# Designing a minibinder against protein N-terminal glutamine amidohydrolase

The target is protein N-terminal glutamine amidohydrolase from Clupeocephala.

Target sequence: MYEEGISPEFTAITPPRADCVYTSCYCEENVWKLCEHIQSQGTCSLDEVYAVFISNENKSIPIWRQKSSRGSEPVIWDYHVVLLHFNPQAQSFVYDLDTTLPFPCPADVYSREAFRSDGVLKPEFRRQVRDVGVFVFV

Starting binder, 87 residues: VSREKIRKAFRELLEAAQEVLKLYKKKKGKLEVGGVPFEIESDDRVTFSFPTENGILKAPIEFEDDGNELIIFIPAKYLLKALKEKQ

Computed backbone of the complex, before any changes:
């Protein structure tokens, strides 16, 4: 039997994607419902869980690998919200119900695939892992 | 909690964080945006203070601004306590 939170395999903290409460274009509610599930079911400590707002000054942030995209083009959001789990083993996973990437998605994979700019997430990603409990995107 | 209240609260949090960034270079100490107290701790960190039934919840918000994107991290514990009516 695996110990909770100390496993060679990662265990998702949410239901399978198909079972999550989801409303297109309501990322706020989607993330809120994920947080409620985690709290009510106790799937991990809430100290490990963050809501991550992705925005810019122009309210026009491109994100790739989105369900509502046309082909390989990005979807342009005014802002987007995803869930981040940073577990005790210093692994980071993104839960984005709008992505065509895995659910959950390793944070480094999400950064590379959803943000296709080398300057957006690459250099500072290592600081996040070393700073245990702090996660910073650039 | 209704969908409309959730969206309003998330947008207010984002707007508050954006306003804090504008004040960041001009002021230090205890401040408020939209009635929410906050403190500027460092160049990359602001702590929001929310009253709860168990006292004051301090929610550190971290951010990175490279001129193109603003990424804001808010602990789920804070969202649940700040947005729900007391449980």
């Amino acid at each position: 039997m695996y110990e909770e939170g100390i496993s060679p395999e990662f265990t998702a903290i949410t239901p399978p994607r198909a079972d999550c409460v989801y409303t297109s274009c309501y990322c706020e509610e989607n993330v809120w419902k994920l947080c409620e599930h985690i709290q009510s079911q106790g799937t991990c400590s809430l100290d490990e869980v963050y809501a991550v707002f992705i925005s810019n000054e122009n309210k026009s942030i491109p994100i790739w690998r989105q369900k509502s995209s046309r082909g390989s083009e990005p979807v342009i959001w005014d802002y987007h919200v995803v869930l981040l789990h940073f577990n005790p083993q210093a692994q980071s996973f993104v839960y984005d119900l709008d992505t065509t990437l895995p659910f959950p998605c390793p944070a480094d994979v999400y950064s590379r695939e959803a943000f296709r700019s080398d300057g957006v997430l690459k250099p500072e990603f290592r600081r996040q892992v070393r700073d245990v409990g702090v996660f910073v995107f650039v | 909690v209704s969908r409309e209240k959730i969206r309003k609260a998330f947008r207010e949090l984002l707007e508050a964080a954006q306003e804090v960034l504008k004040l960041y270079k001009k002021k230090k100490g205890k401040l408020e945006v939209g009635g929410v107290p906050f403190e500027i701790e460092s160049d990359d960190r602001v702590t929001f203070s929310f009253p709860t039934e168990n006292g004051i919840l301090k929610a550190p918000i971290e951010f990175e601004d490279d001129g193109n994107e603003l990424i804001i991290f808010i602990p789920a514990k804070y969202l649940l306590k700040a947005l729900k009516e007391k449980q």

All structures and binding effects described here were computed by a model, and none was measured in the laboratory.

Variant 1 combined R3S, D66W and K84Y. In the binder's first helix, R3 had touched target T23 and Y26 and formed a salt bridge with E29. Among the loop residues, D66 had no steady contact, while K84 reached target W32 and Q39. The variant came out behind in the prediction. W66 found target F125, but S3 kept only a hydrogen bond to E29, and binder R7 and R11 lost their salt bridges. A weakened charge network may have outweighed the new aromatic contact.

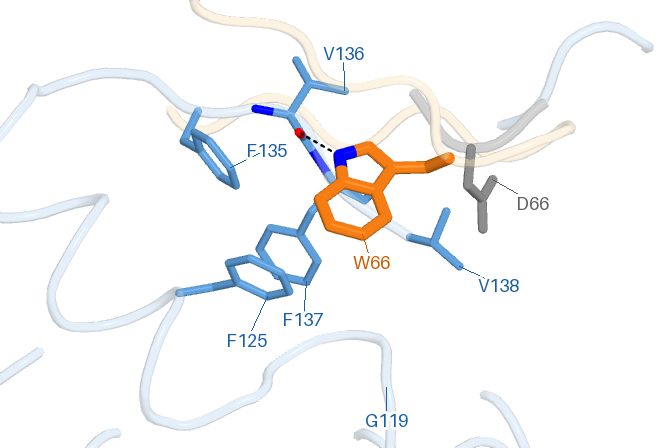
D66W near target F125 and F135, with the old side chain gray, the new one orange and target residues blue. Throughout, dashed lines are the polar contacts of just the one model drawn; only those that persist from model to model count as bonds in the text.

Variant 2 carried I6R, D66V, I71L and L80Q. Binder I6 had rested against target E28, E29 and W32, and L80, in the second helix, against W32, C35, E36, Q39 and L46. I71, in the strand pairing with the target, touched its I54 and F137; D66 was free. Predicted binding was reduced, and the binder shifted. R6 paired with target E29 but approached the like-charged K33, while Q80 retained only W32 and E36. Polar residues probably suited this patch poorly.

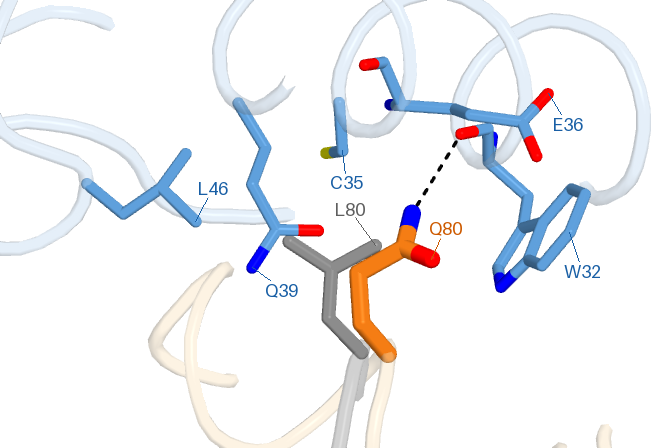
L80Q beside target W32, C35, E36, Q39 and L46.

Variant 3 made the conservative changes R11K, N68Q, I72L and L79I. Binder R11 had bonded to target D78 and Y79, I72 paired its backbone with target F53, and N68 and L79 only grazed the target. The set was predicted to be tolerated, with no gain. K11 gave up the polar bonds, while L72 added side-chain contact with target F53 and I79 settled against W32. Small gains and losses may have cancelled.

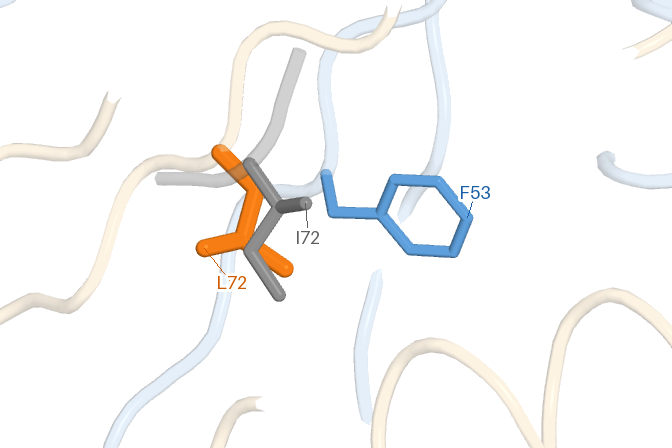
I72L beside target F53.

Variant 4 introduced F10N, E62N, A76G and Q87Y. Binder F10 had lain against target E28, F53 and V81, and A76, in the second helix, both touched V49 and bonded to its backbone. E62 and Q87 had no steady contacts. This variant was predicted to bind far more weakly, in a shifted position. N10 lost target V81, and G76 kept only the backbone bond. Removing nonpolar bulk at both sites was a plausible cause.

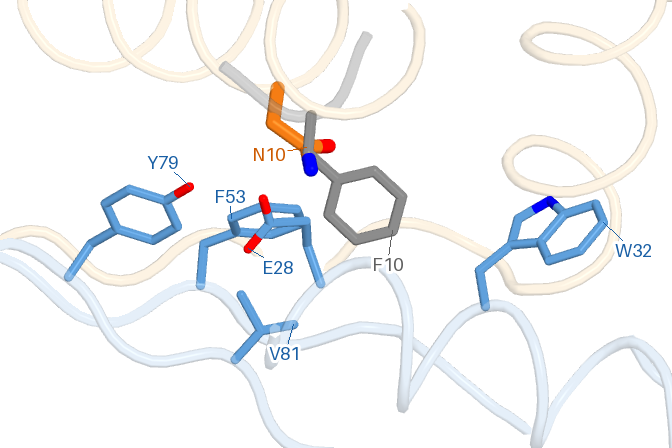
F10N among target E28, W32, F53, Y79 and V81.

Variant 5 tried I6L, F10Y and I71L, at binder positions that had contacted target E28 and W32, F53 and V81, and I54 and F137, respectively. It was less likely to bind, by the model. The binder moved, L6 lost target E28, Y10 lost V81, and L71 exchanged F137 for V52. Such modest changes suggested that shape mattered here as well as hydrophobicity, though none was tested alone.

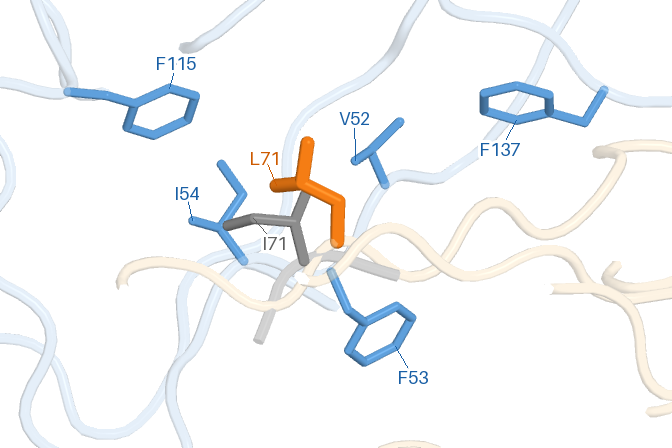
I71L near target V52, I54 and F137.

Variant 6 joined F10Y to E64Q and A76L. Binder F10 had again been against target F53 and V81, with E64 on V136 and A76 on V49. The combination was predicted to be severely damaging. Yet Y10 kept its neighbors and bonded to the backbone of target E28, and L76 reached C35 and L46. Q64 lost its contact, and binder L70 lost a hydrogen bond to target S55. The larger side chains may have wedged the surfaces out of alignment.

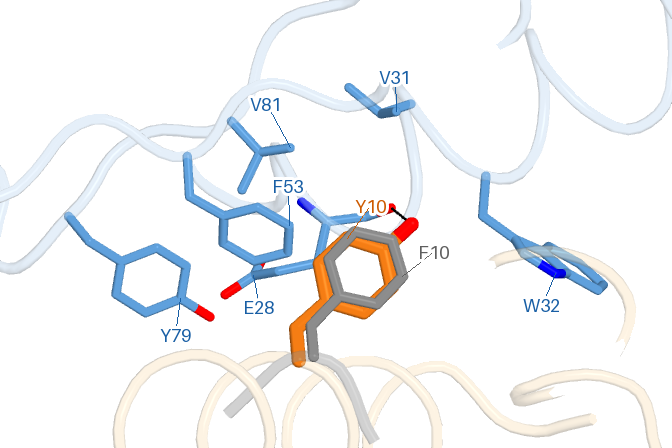
F10Y among target E28, V31, F53 and V81.

Variant 7 comprised N68K, L70I, F73V and Y78D. Along the binder's pairing strand, N68 had brushed target S55 and N56, L70 bonded to S55, and F73 contacted V52, L84 and F135. Binder Y78 had no steady partner. The variant came out ahead in the prediction and became the baseline. K68 made a backbone bond with target E57, I70 added contact with N56, and V73 lay against Y50. Longer strand pairing may have helped, and the β-branched isoleucine and valine generally favor strands.

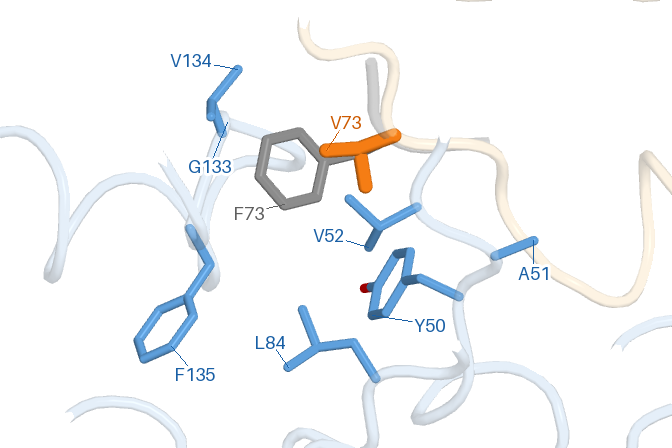
F73V near target Y50, V52, L84 and F135.

Variant 8 applied E64D, K68D, V73F and K77Y to the new baseline. Binder E64 was now free, K68 paired with target E57, V73 touched Y50, and K77 touched L46 and formed a salt bridge with D47. Predicted binding was essentially unchanged. D68 kept the backbone bond despite the reversed charge, F73 reached target V52, L84 and V129, and Y77 lost the salt bridge. Valine at 73 was therefore unlikely to explain the preceding gain by itself.

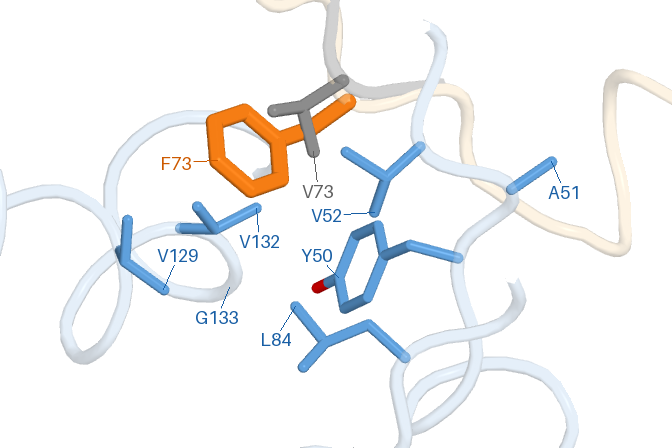
V73F near target Y50, V52, L84 and V129.

Variant 9 contained R3M, R11I and V73W. The two binder arginines had formed salt bridges with target E29 and D78, respectively, and V73 touched Y50. The variant was predicted to bind more weakly. W73 spread across a broad hydrophobic patch including target L84, F86, L121 and F125, while M3 and I11 kept nonpolar contacts but no polar bonds. Losing both charges on an acidic surface may have cost more than the tryptophan returned.

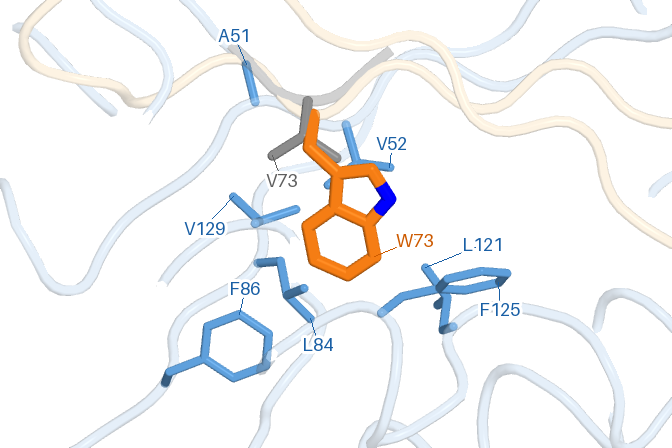
V73W among target V52, L84, F86, L121, F125 and V129.

Variant 10 brought in L13F, K68Y and L83P. Binder L13 had touched target F53, K68 paired with E57, and L83, late in the second helix, leaned on W32. It fell far behind in the prediction. Y68 preserved the backbone bond, but F13 and P83 made no steady contacts, and the binder shifted. Proline may have disturbed the helix, and phenylalanine may have fitted poorly in the leucine's space.

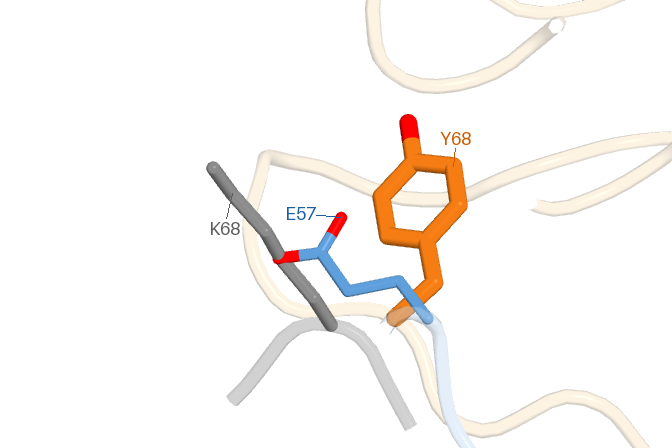
K68Y beside target E57.

Variant 11 grouped F10Y, I70L and K77H. Binder F10 now contacted target E28, F53, Y79 and V81, I70 met S55 and N56, and K77 met L46 and D47. Predicted binding was sharply reduced. Y10 lost target Y79 and V81, L70 lost N56, and H77 lost the salt bridge. Binder L13 and L14 also came away from target F53. Every variant containing Y10 had fared worse, hinting that its hydroxyl was hard to accommodate, although other changes always accompanied it.

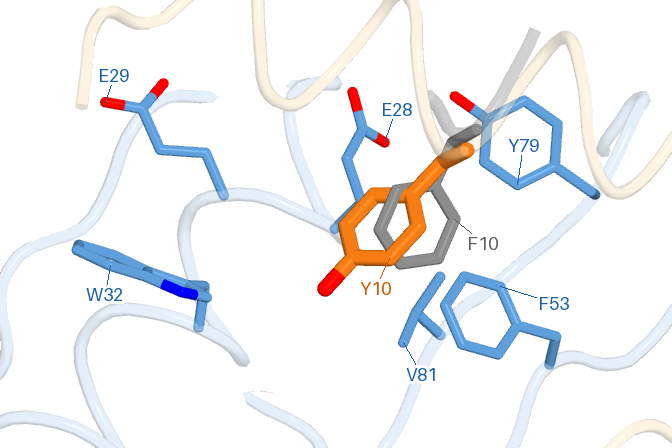
F10Y near target E28, F53, Y79 and V81.

Variant 12 consisted of L14Q, E62V and P75K. In the first helix, binder L14 had touched target F53, K59 and Y79. On the strands, E62 skimmed target Q128 and P75 rested on Y50. The changes were predicted to be advantageous and entered the baseline. Q14 stayed against target F53 and K59 while hydrogen-bonding to S55 and the D78 backbone. K75 added target F137, and V62 remained peripheral. Glutamine seemed well matched to this partly polar site, though its contribution was not isolated.

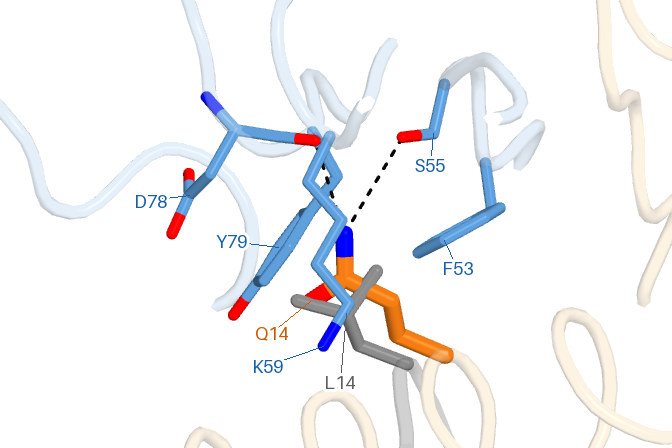
L14Q among target F53, S55, K59, D78 and Y79.

Variant 13 combined P60Q, K77R, L79I and K84F. Binder P60, on the neighboring strand to the pairing one, had touched target V132 and V136. K77 lay on target L46, L79 on W32, and K84 bonded to Q39. The model made this variant less likely to bind. R77 formed a salt bridge with target D47, I79 added A51, and F84 traded Q39 for W32. Q60, however, scarcely reached V132, and binder E69 and I70 lost contacts. Looser packing along the strands may have outweighed the additions.

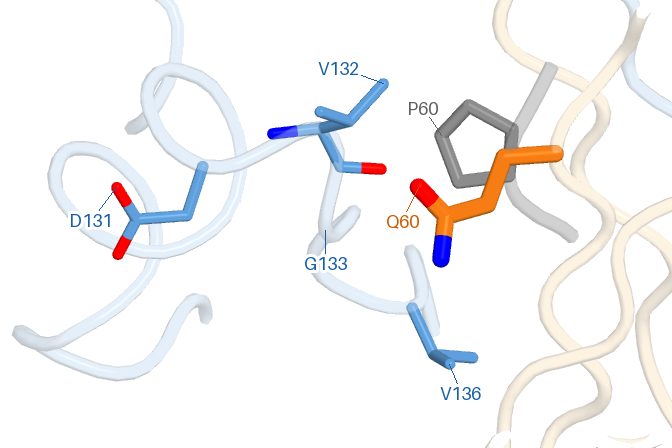
P60Q near target V132 and V136.

Variant 14 carried I6L, R7P, P60L and D66N. Binder I6 had sat against target E28, E29 and W32, while R7 bonded to the C25 backbone, touched Y26 and formed a salt bridge with E28. P60 met target V132 and V136, and D66 brushed E57. Much weaker binding was predicted. L6 kept its contacts and L60 kept V132, but P7 only touched E28. Proline was the likeliest cause, since it removed the arginine's bonds and could also distort the helix.

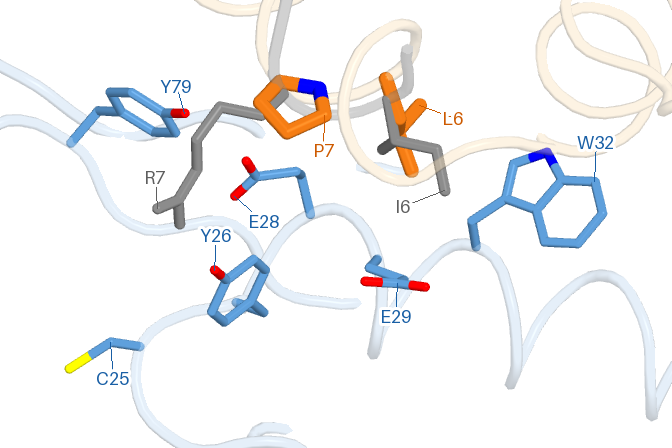
I6L and R7P near target C25, Y26, E28, E29 and W32.

Variant 15 introduced Q18L, E64Y, V73R and E85D. Binder Q18, in the first helix, had bonded to the target's N56 backbone and touched E57 and K59. E64 touched target G119, V73 touched Y50, and E85 was free. The variant came out about level in the prediction. L18 lost the hydrogen bond but kept its other contacts, Y64 made only glancing ones, and R73 lay against target V52. Position 73 appeared to accept quite different side chains.

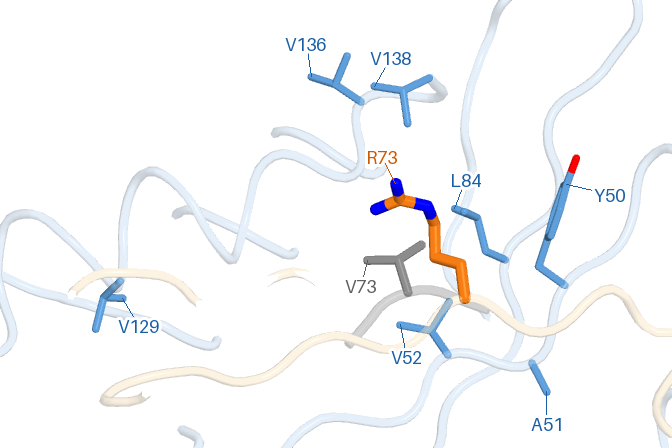
V73R near target Y50, V52 and L84.

Variant 16 made A9F, R45Y and E69L. Binder A9, in the first helix, had no steady contact, and the strand residue R45 grazed target F135. E69, in the pairing strand, bonded to target S117 and touched V120. Predicted binding was improved, and this became the baseline. Neither F9 nor Y45 steadily touched the target, and L69 sat loosely near its I54, I61, V120 and L121. Removing a charge from those nonpolar surroundings may have helped, but the contacts did not clearly explain the gain. Binder K25 acquired a salt bridge with target E57, as it also had in variants 13 and 15.

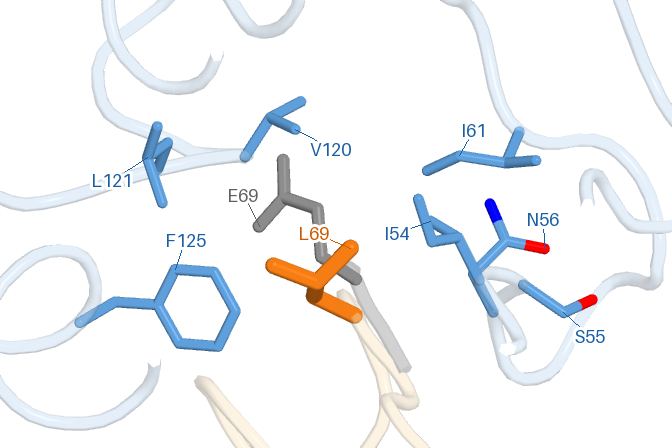
E69L near target I54, I61, V120 and L121.

Variant 17 tested Y45I, K68H and L80M. Binder Y45 had been free, K68 now only skirted target residues around N56, and L80 contacted W32, C35, E36, Q39 and L46. The changes were predicted to be tolerated without benefit, so the baseline stayed. I45 reached target Q128, H68 remained marginal, and M80 kept all the leucine's partners except L46. Methionine probably preserved the nonpolar character that glutamine had lacked.

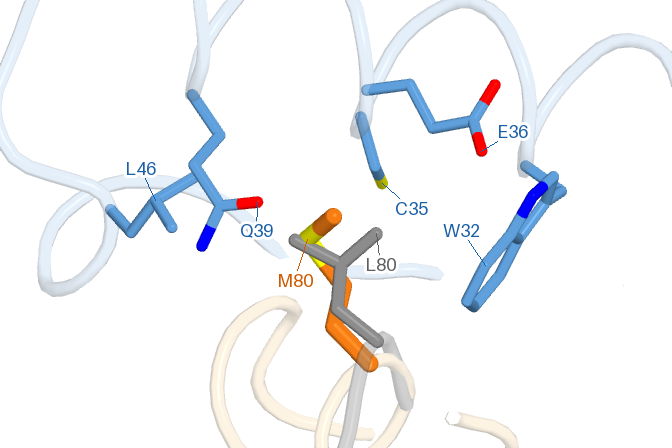
L80M beside target W32, C35, E36, Q39 and L46.

The best design was variant 16, which also carried the changes from variants 7 and 12. It came out far ahead of the start in the prediction, with a confidently modelled interface.

Final binder: VSREKIRKFFRELQEAAQEVLKLYKKKKGKLEVGGVPFEIESDDYVTFSFPTENGILKAPIVFEDDGKLIIIVIKAKDLLKALKEKQ

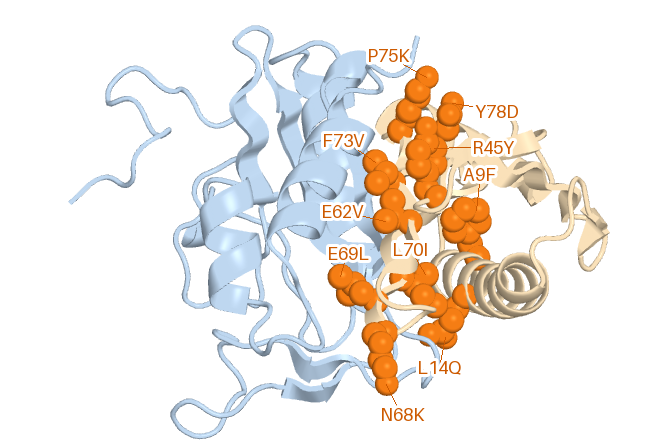
The final complex, with the target pale blue, the binder pale orange and side chains that differ from the start as orange spheres.

Against this target, the predictions favor a binder strand whose residues 67, 70, 72, 74 and 76 pair backbones with target E57, S55, F53, A51 and V49. Isoleucine suited position 70, and the small alanine suited 76, where variants with glycine or leucine fared much worse. Positions 68 and 73 accepted varied side chains.

In the first helix, the predictions favor arginines at 3, 7 and 11 facing target E29, E28 and D78, although lysine was tolerated at 11. They also favor phenylalanine at 10 against target Y79 and V81, leucine at 13 against F53, and a hydrogen-bonding glutamine at 14. Target W32 is best covered by aliphatic side chains at binder positions 6, 79, 80 and 83, with methionine an option at 80.

The changes to avoid, by the model, are prolines within the helices, asparagine or tyrosine at 10, polar replacements at 6 and 80, and loss of the arginines' charge. Added bulk and extra contacts did not reliably improve predicted binding. Since every variant combined several changes, these preferences for individual positions remain inferences.